Researcher: The target is an XRE family transcriptional regulator from Chlamydiota.

Target sequence: MAKKDERRKNPILIEFAKKVRSRRYELGLTQEKLAEIAEFHVNFIGGIERATRNPSLISIVKLASALKINLRDLIPFK

Starting antibody Fv, with heavy (HC) and light (LC) chains each numbered sequentially: VH: DVQLQESGPGLVKPSQSLSLTCTVTGYSITSNKFWNWIRQFPGNKLEWMGYIYGNGRIYYNPSLKSRISITRDTSKNQFFLQLNSVTTEDTATYYCAILGIRLGYWGQGTLVTVSA VL: DIVLTQSPTIMSVSPGEKVTLTCSASSSVLDILLYWYQQKPGSSPKVWIYSASKLASGVPARFSGSGSGTSYSLTISSMEAEDAASYFCLQSSRLPYTFGGGTKLELK

Folding the sequences together gives this model.
Amino acid sequence: MAKKDERRKNPILIEFAKKVRSRRYELGLTQEKLAEIAEFHVNFIGGIERATRNPSLISIVKLASALKINLRDLIPFK
Amino acid sequence: DVQLQESGPGLVKPSQSLSLTCTVTGYSITSNKFWNWIRQFPGNKLEWMGYIYGNGRIYYNPSLKSRISITRDTSKNQFFLQLNSVTTEDTATYYCAILGIRLGYWGQGTLVTVSA
Amino acid sequence: DIVLTQSPTIMSVSPGEKVTLTCSASSSVLDILLYWYQQKPGSSPKVWIYSASKLASGVPARFSGSGSGTSYSLTISSMEAEDAASYFCLQSSRLPYTFGGGTKLELK
Repeated sequence: MAKKDERRKNPILIEFAKKVRSRRYELGLTQEKLAEIAEFHVNFIGGIERATRNPSLISIVKLASALKINLRDLIPFK
Repeated sequence: DVQLQESGPGLVKPSQSLSLTCTVTGYSITSNKFWNWIRQFPGNKLEWMGYIYGNGRIYYNPSLKSRISITRDTSKNQFFLQLNSVTTEDTATYYCAILGIRLGYWGQGTLVTVSA
Repeated sequence: DIVLTQSPTIMSVSPGEKVTLTCSASSSVLDILLYWYQQKPGSSPKVWIYSASKLASGVPARFSGSGSGTSYSLTISSMEAEDAASYFCLQSSRLPYTFGGGTKLELK
């Protein structure tokens, strides 16, 4: 039985996850390599890309830096 | 201090399998690091062969993917290379290494000659 | 696969001369994942420069690295005898990881 609580993920986190994953693919990075650059545990990157983690502002800034992308392009504007 | 040491047969016959062991001291191979096999051909060209990551995830060089296997034994803190169906073109010095952003530890290398 | 092209293949340099080695990538790589290795005969490669520009521990200050995107260089401000070695670049931005063909630096 699918966990319905997981299916009610915040739309902001879903869009953030898509932007992170898309940029990581553009750079050709694995999740493991992104985690190394950004100095996170790989499980944190996995959680971000599954939209199960609500990252802090500091974490978002570190991700934007590691992904060589402007912070504003990583944050979903809706 | 971290040390990596390659071991295995130095001579392998064509069509057989090349098998090497990397013994690691000073660091757990289950750490979140990239545990690599690299070879250097006569003429000094270097080729990355593949890695096993600390969580067990494996990536191979596509040029070798049908012939290569990387495995590990975490209880002995060792990881292994197997290369099948070797030819004389597989003659090289084989290294195990950590290829992290700041961490670049290499073993001393072991020469494997493929000859009848 | 990203091809790293190093030139020249062999370079002979007099003591005190400035040395510049180049590494060109067939497509853009992240500078944080661009490395230079030094290798002397009979020894394994040693990390010399990491993240394109940062010196590994124990590397003399006469060495420097620079570059971004597809163009990277290693510079020795004043050649010394112990700098004679082969130098390889490595990228770990995209799988498979690839090395340059190397430059053998010799003392004239």

All structures and binding effects here are predicted by computation, not measured in a laboratory.

The first candidate combines HC Phe34 to Asp with HC Leu99 to Phe. Phe34 rests against the target's Glu32, Lys33 and Glu36, while Leu99 only grazes Lys33. What happens?

Modeller: The modelled interaction gets much weaker. Asp34 forms a salt bridge with Lys33 but sits near the like charge of Glu36, and Phe99 finds no steady contact. Lost ring packing and repulsion may outweigh the bridge, though either mutation could contribute.

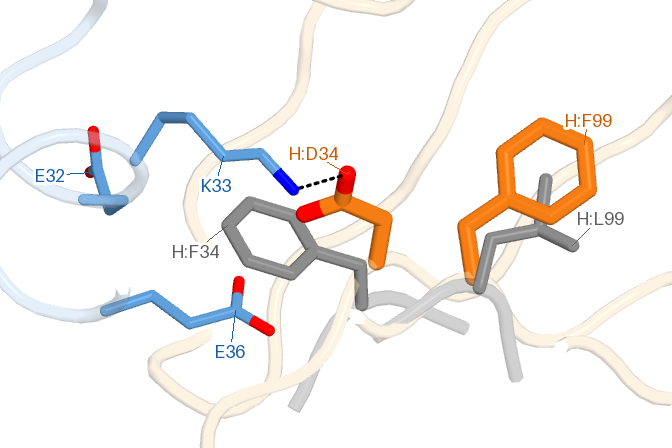
HC Phe34 to Asp and HC Leu99 to Phe, with old side chains gray, new ones orange, and the target's Glu32, Lys33 and Glu36 blue. Each close-up shows one of several predicted models, with close polar atoms joined by dashes; the text counts only contacts that most of the models share.

Researcher: What about HC Asn55 to Arg with LC Leu95 to Gly? Asn55 brushes the target's Glu32 and Val42, and Leu95 brushes its Thr30.

Modeller: That ranks worse than the baseline. Arg55 lies against Val42 and hydrogen-bonds to the target's Asn43, while Gly95 has no lasting contact. Removing the leucine may loosen its loop, but the two effects cannot be separated.

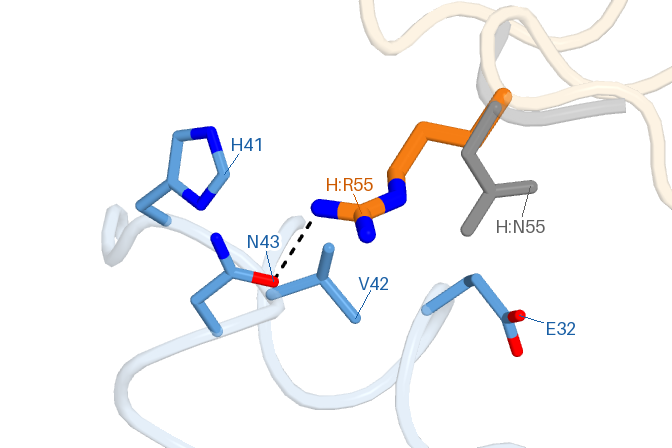
HC Asn55 to Arg, with the target's Glu32, His41, Val42 and Asn43.

Researcher: LC Arg94 hydrogen-bonds to the backbone of the target's Glu26 and lies over Gly28. How does Arg94 to His fare?

Modeller: It is far less likely to bind, by the model. His94 only skims the target's Leu27 and Gly28, although LC Leu30 gains packing on Leu27. Histidine is probably too short to replace arginine's bond to the backbone.

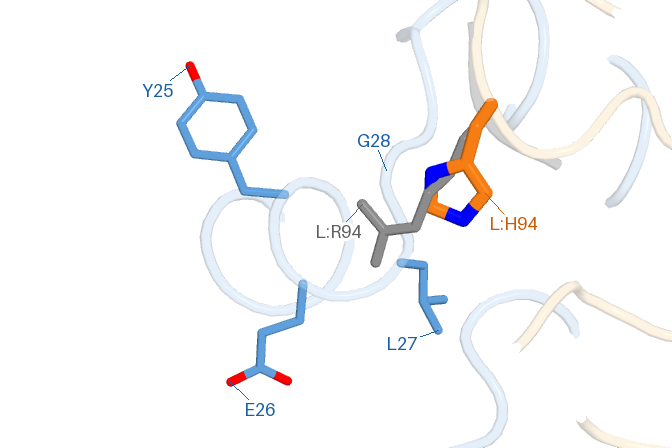
LC Arg94 to His, with the target's Tyr25, Glu26, Leu27 and Gly28.

Researcher: Take HC Tyr59 to Ser with LC Ser93 to Phe. Tyr59 packs against the target's Thr30, and Ser93 lightly touches its Leu27, Gly28 and Leu29.

Modeller: The modelled interaction gets weaker. Ser59 loses Thr30, while Phe93 settles on Leu27 and Gly28. HC Asn32 and LC Ile32 gain contacts, but HC Ile101 loses its backbone bond to the target's Glu36, and LC Arg94 lets go of Glu26 and Gly28. The new packing seems a poor trade for those anchors.

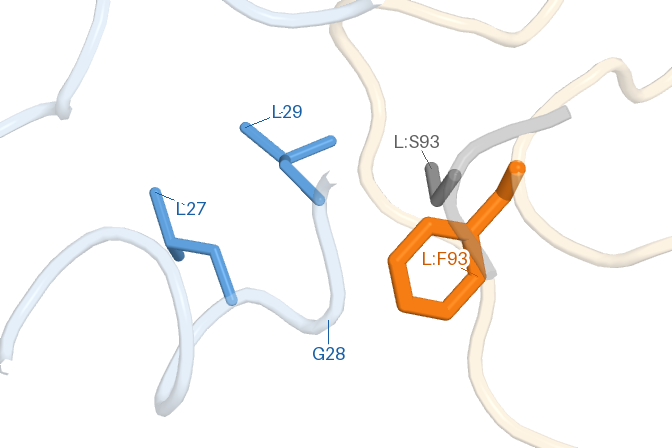
LC Ser93 to Phe, with the target's Leu27, Gly28 and Leu29.

Researcher: And HC Tyr59 to Ser with LC Ser93 to Leu, giving up the same contacts?

Modeller: This candidate ranks far worse than the baseline. Ser59 again loses Thr30, and Leu93 merely grazes the target's loop. LC Leu30 and Ile32 pick up packing, but LC Arg94 again loses its hold. A bulky neighbour may displace that arginine, though both candidates also lack Tyr59.

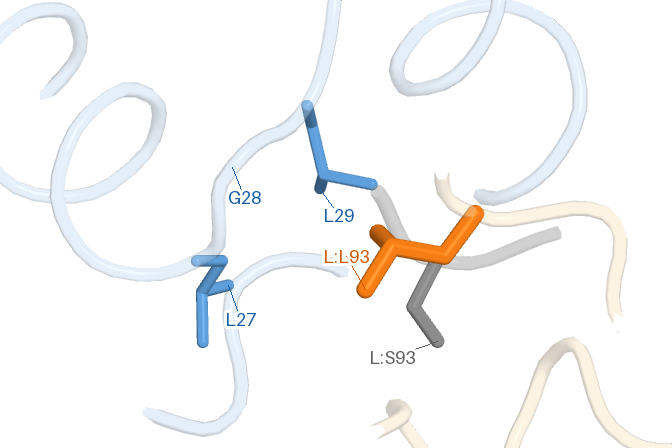
LC Ser93 to Leu, with the target's Leu27, Gly28 and Leu29.

Researcher: In CDR-H2, HC Tyr53 leans on the target's Glu32, and HC Tyr59 on its Thr30. What comes of Tyr53 to Phe with Tyr59 to Arg?

Modeller: The pair is more likely to bind, by the model, and becomes the baseline. Phe53 packs against both Glu32 and the target's Val42. Arg59 keeps Thr30 and adds a salt bridge to Glu32. HC Tyr51 now packs against Glu32 and hydrogen-bonds to it, and LC Leu95 settles on Thr30. Surrounding the glutamate with complementary partners plausibly helps, but neither mutation can be credited alone.

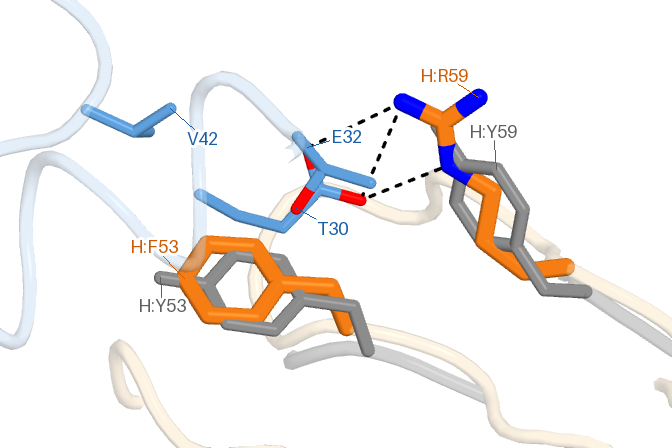
HC Tyr53 to Phe and HC Tyr59 to Arg, with the target's Thr30, Glu32 and Val42.

Researcher: LC Leu30 now rests on the target's Leu29 and Lys68. What does Leu30 to Ile do?

Modeller: It ranks worse. Ile30 keeps Leu29 but exchanges Lys68 for the target's Leu27. The two side chains are similarly hydrophobic, so isoleucine's branching near the backbone may be what fits less well.

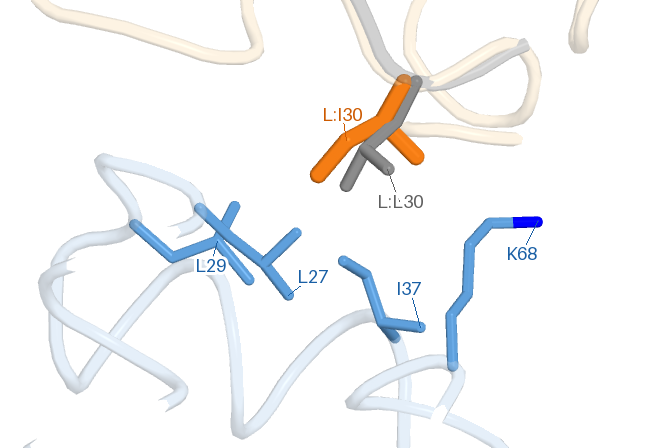
LC Leu30 to Ile, with the target's Leu27, Leu29, Ile37 and Lys68.

Researcher: Consider HC Phe34 to Asn with LC Leu30 to Gly. Phe34 covers the target's Glu32, Lys33 and Glu36, and Leu30 its Leu29 and Lys68.

Modeller: That is far less likely to bind, by the model. The antibody has no reliable predicted placement, so new contacts cannot be described. Stripping hydrophobic packing from both chains probably removes too much support.

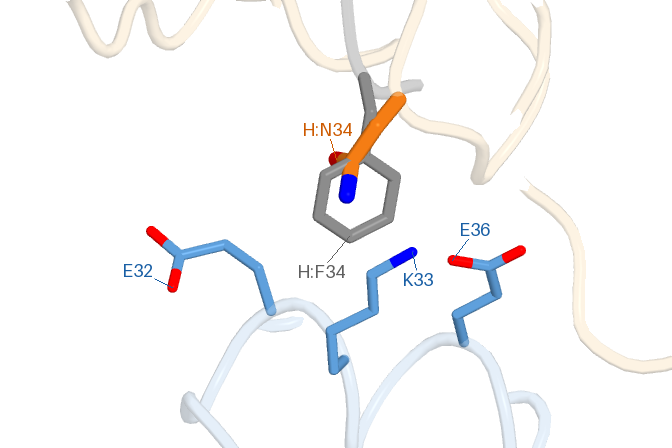
HC Phe34 to Asn, with the target's Glu32, Lys33 and Glu36.

Researcher: What about HC Phe34 to Leu with LC Tyr97 to His? Phe34 has those same partners, and Tyr97 just reaches the target's Lys33.

Modeller: The modelled interaction gets much weaker. Leu34 packs only against Lys33, His97 still just reaches it, and HC Tyr51 loses Glu32. Leucine may be too small to span the patch a ring covers, although His97 could share the blame.

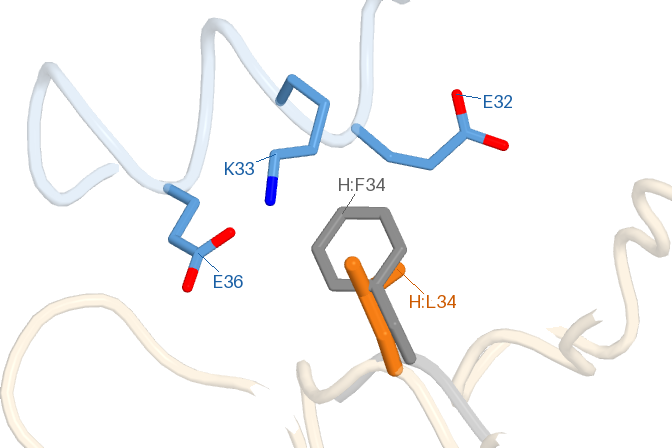
HC Phe34 to Leu, with the target's Glu32, Lys33 and Glu36.

Researcher: In CDR-H3, HC Gly100 grazes the target's Glu36. Does Gly100 to Ala matter?

Modeller: It ranks about the same, and the baseline stays. Ala100 also only grazes Glu36. There seems to be room for a methyl group, but it offers a carboxylate little.

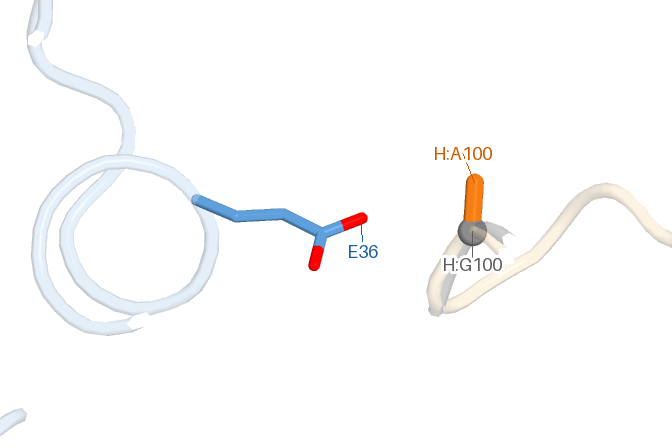
HC Gly100 to Ala, with the target's Glu36.

Researcher: HC Asn55 now has only a faint contact with the target's Val42. What about Asn55 to Pro?

Modeller: The modelled interaction is essentially unchanged, so Asn55 stays. Pro55 brushes the target's His41 and Val42. This peripheral position apparently tolerates a rigid residue without profiting from it.

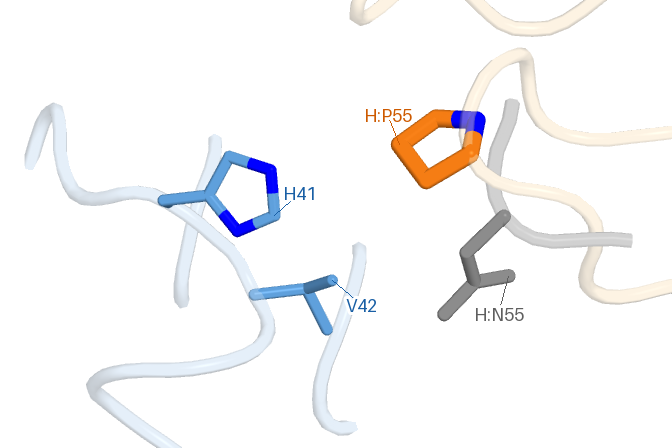
HC Asn55 to Pro, with the target's His41 and Val42.

Researcher: And LC Ser93 to Leu by itself? The serine still skims the target's Leu27, Gly28 and Leu29.

Modeller: It is less likely to bind, by the model. Leu93 packs against Leu29, but LC Leu30 loses that same partner, and LC Asp31 loses its salt bridge to the target's Lys68. The added bulk appears to compete with contacts CDR-L1 already makes.

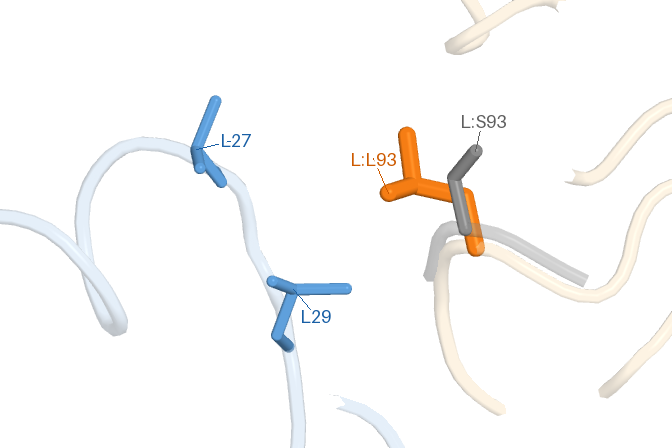
LC Ser93 to Leu, with the target's Leu27 and Leu29.

Researcher: HC Leu99 lightly touches the target's Lys33 and Glu36. How does Leu99 to Tyr compare?

Modeller: It ranks worse. Like phenylalanine earlier, Tyr99 makes no steady target contact. LC Tyr97 gains packing on Lys33, but HC Ile101 comes off the target's Ile37. A ring here may disturb the shape of CDR-H3.

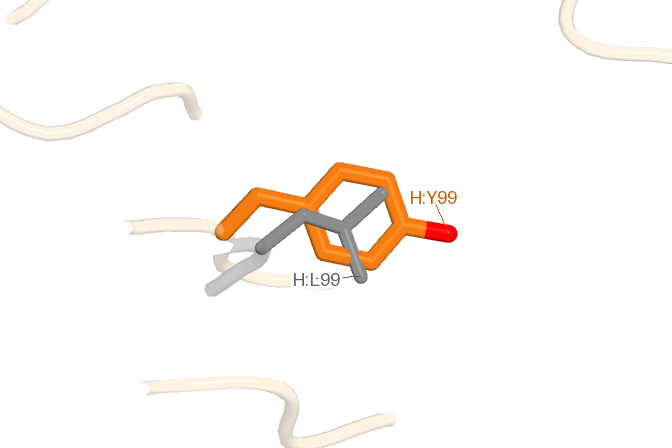
Close-up of HC Leu99 to Tyr, with no target residue near enough to be drawn.

Researcher: HC Tyr51 packs against the target's Glu32 and hydrogen-bonds to it. What follows from Tyr51 to Gly?

Modeller: The modelled interaction gets much weaker, and no dependable arrangement of the complex emerges. Glycine supplies neither ring nor hydroxyl, so it probably removes a partner for Glu32 along with support for nearby binder side chains.

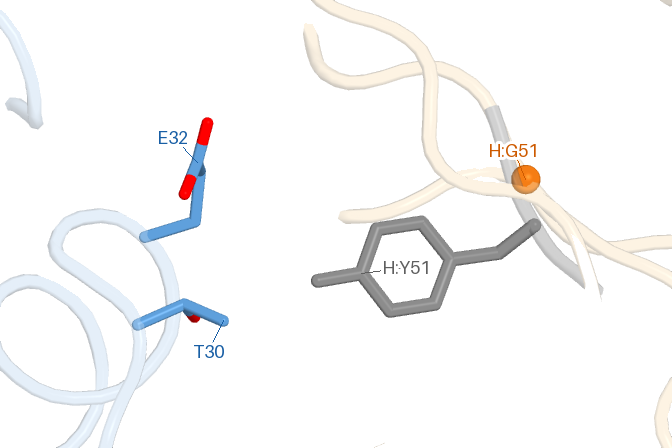
HC Tyr51 to Gly, with the target's Thr30 and Glu32.

Researcher: In this baseline, HC Arg57 only brushes the target's Glu32. What about Arg57 to His?

Modeller: The candidate is less likely to bind, by the model. His57 hydrogen-bonds to Glu32, but HC Tyr51 loses both its bond and its packing there. The histidine may displace a more useful partner, and it also gives up a dependable positive charge near the glutamate.

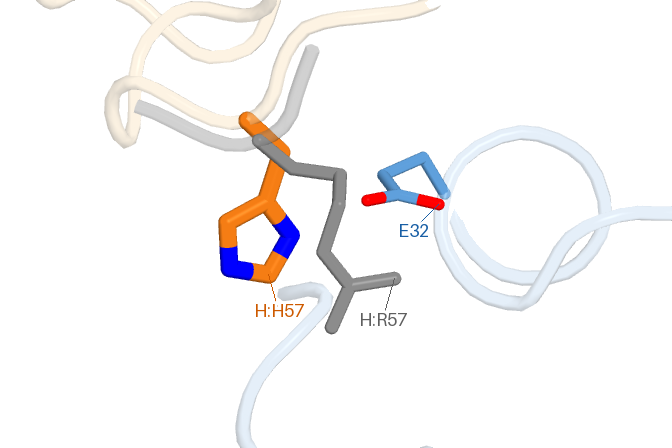
HC Arg57 to His, with the target's Glu32.

Researcher: What does HC Phe34 to Asn do alone, replacing the ring that lies across the target's Glu32, Lys33 and Glu36?

Modeller: It ranks far worse. Asn34 only skims Glu32 and Lys33, and HC Tyr51 again loses Glu32, while HC Asn32 gains bonds to the backbone of the target's Phe40 and Val42. This isolates the cost of replacing Phe34. Although the patch is charged, the carbon stems of its side chains probably favor a broad, flat partner.

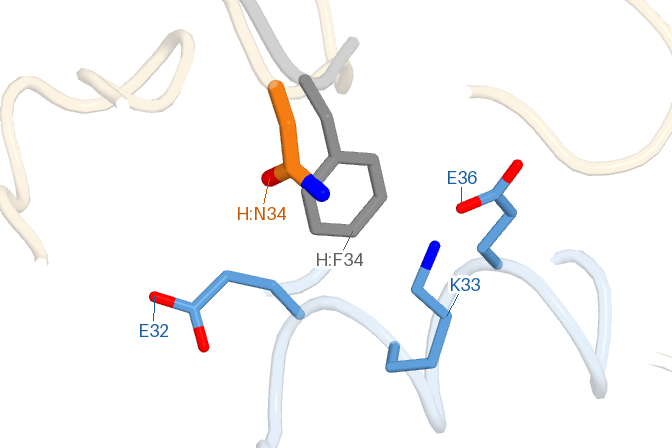
HC Phe34 to Asn, with the target's Glu32, Lys33 and Glu36.

Researcher: What about HC Gly100 to Asn, where the glycine makes only glancing contact with the target's Glu36?

Modeller: The modelled interaction gets stronger, and this becomes the baseline. Asn100 packs against Glu36 and hydrogen-bonds to it, while HC Arg102 gains a salt bridge to the target's Glu39. Since alanine made no real difference, the benefit probably comes from the amide's reach and its ability to donate a hydrogen bond.

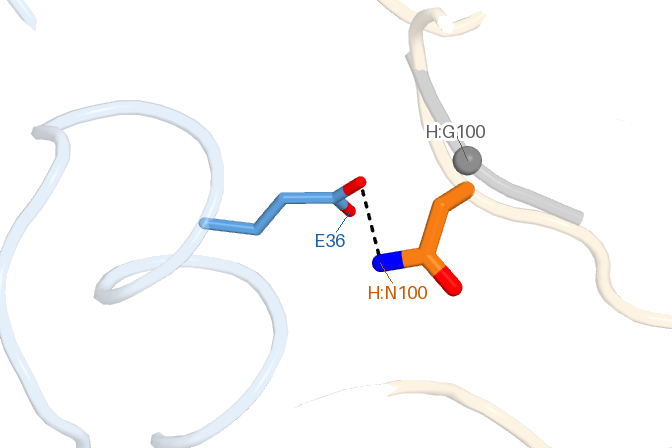
HC Gly100 to Asn, with the target's Glu36.

Researcher: Take LC Leu33 to Ile with LC Ser93 to Trp. Leu33 rests on the target's Lys33 and Ile37, and Ser93 grazes its Leu27, Gly28 and Leu29.

Modeller: That is far less likely to bind, by the model. Ile33 keeps only Ile37, and Trp93 packs against Leu27 and Leu29 while LC Leu30 loses Leu29. LC Ser92 gains hydrogen bonds to Lys33, and LC Arg94 one to the backbone of Leu27, but these do not compensate. Crowding at position 93 would fit the earlier candidates, though Ile33 may also contribute.

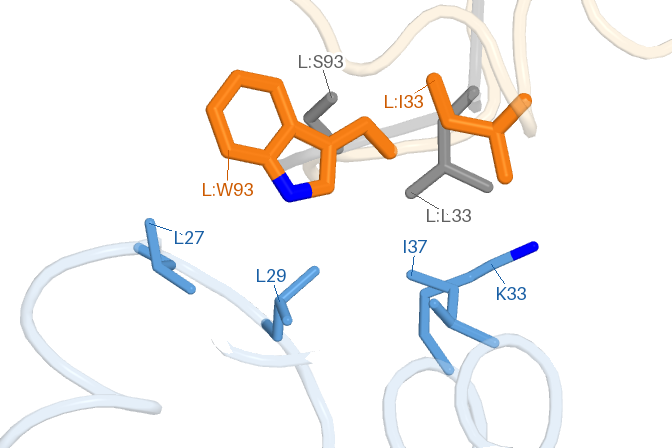
LC Ser93 to Trp and LC Leu33 to Ile, with the target's Leu27, Leu29, Lys33 and Ile37.

Researcher: Which design comes out best overall?

Modeller: The one carrying HC Tyr53 to Phe, HC Tyr59 to Arg and HC Gly100 to Asn. It ranks far better than the start, and its interface is predicted with confidence.

Final sequence: VH: DVQLQESGPGLVKPSQSLSLTCTVTGYSITSNKFWNWIRQFPGNKLEWMGYIFGNGRIRYNPSLKSRISITRDTSKNQFFLQLNSVTTEDTATYYCAILNIRLGYWGQGTLVTVSA VL: DIVLTQSPTIMSVSPGEKVTLTCSASSSVLDILLYWYQQKPGSSPKVWIYSASKLASGVPARFSGSGSGTSYSLTISSMEAEDAASYFCLQSSRLPYTFGGGTKLELK

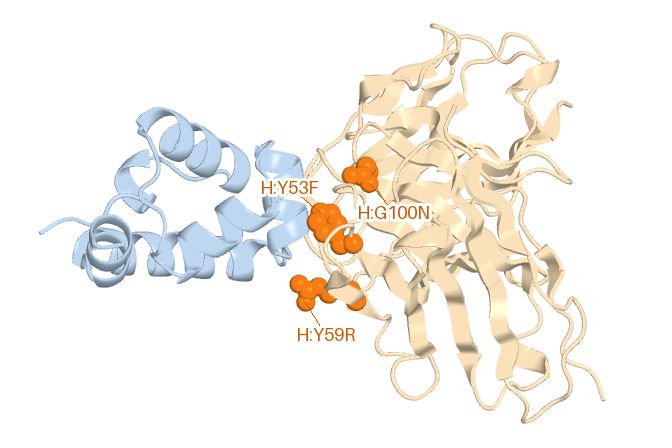
The whole final complex, with the target pale blue, the binder pale orange and side chains that differ from the start as orange spheres.

Researcher: What does this target want from a binder?

Modeller: The predictions favor aromatic packing on the helix bearing the target's Glu32, Lys33 and Glu36, with hydrogen-bond donors and positive charges around it. HC Phe34 supplies the central ring. HC Tyr51, Phe53, Arg57 and Arg59 surround Glu32, with both arginines forming salt bridges in the final model. HC Asn100 and the backbone of HC Ile101 bond to Glu36, and HC Arg102 pairs with the target's Glu39.

They also favor aliphatic side chains on the target's hydrophobic spots: HC Ile101, LC Ile32 and LC Leu33 on Ile37, and LC Leu30 on Leu29. At LC position 94, they prefer a long donor, arginine, that reaches the backbone of the target's Glu26.

They argue against removing the rings of HC Phe34 or Tyr51, shortening HC Arg57 or LC Arg94, swapping LC Leu30 for isoleucine, and adding bulk at LC Ser93 or HC Leu99. A new contact tends not to pay when it displaces an established one.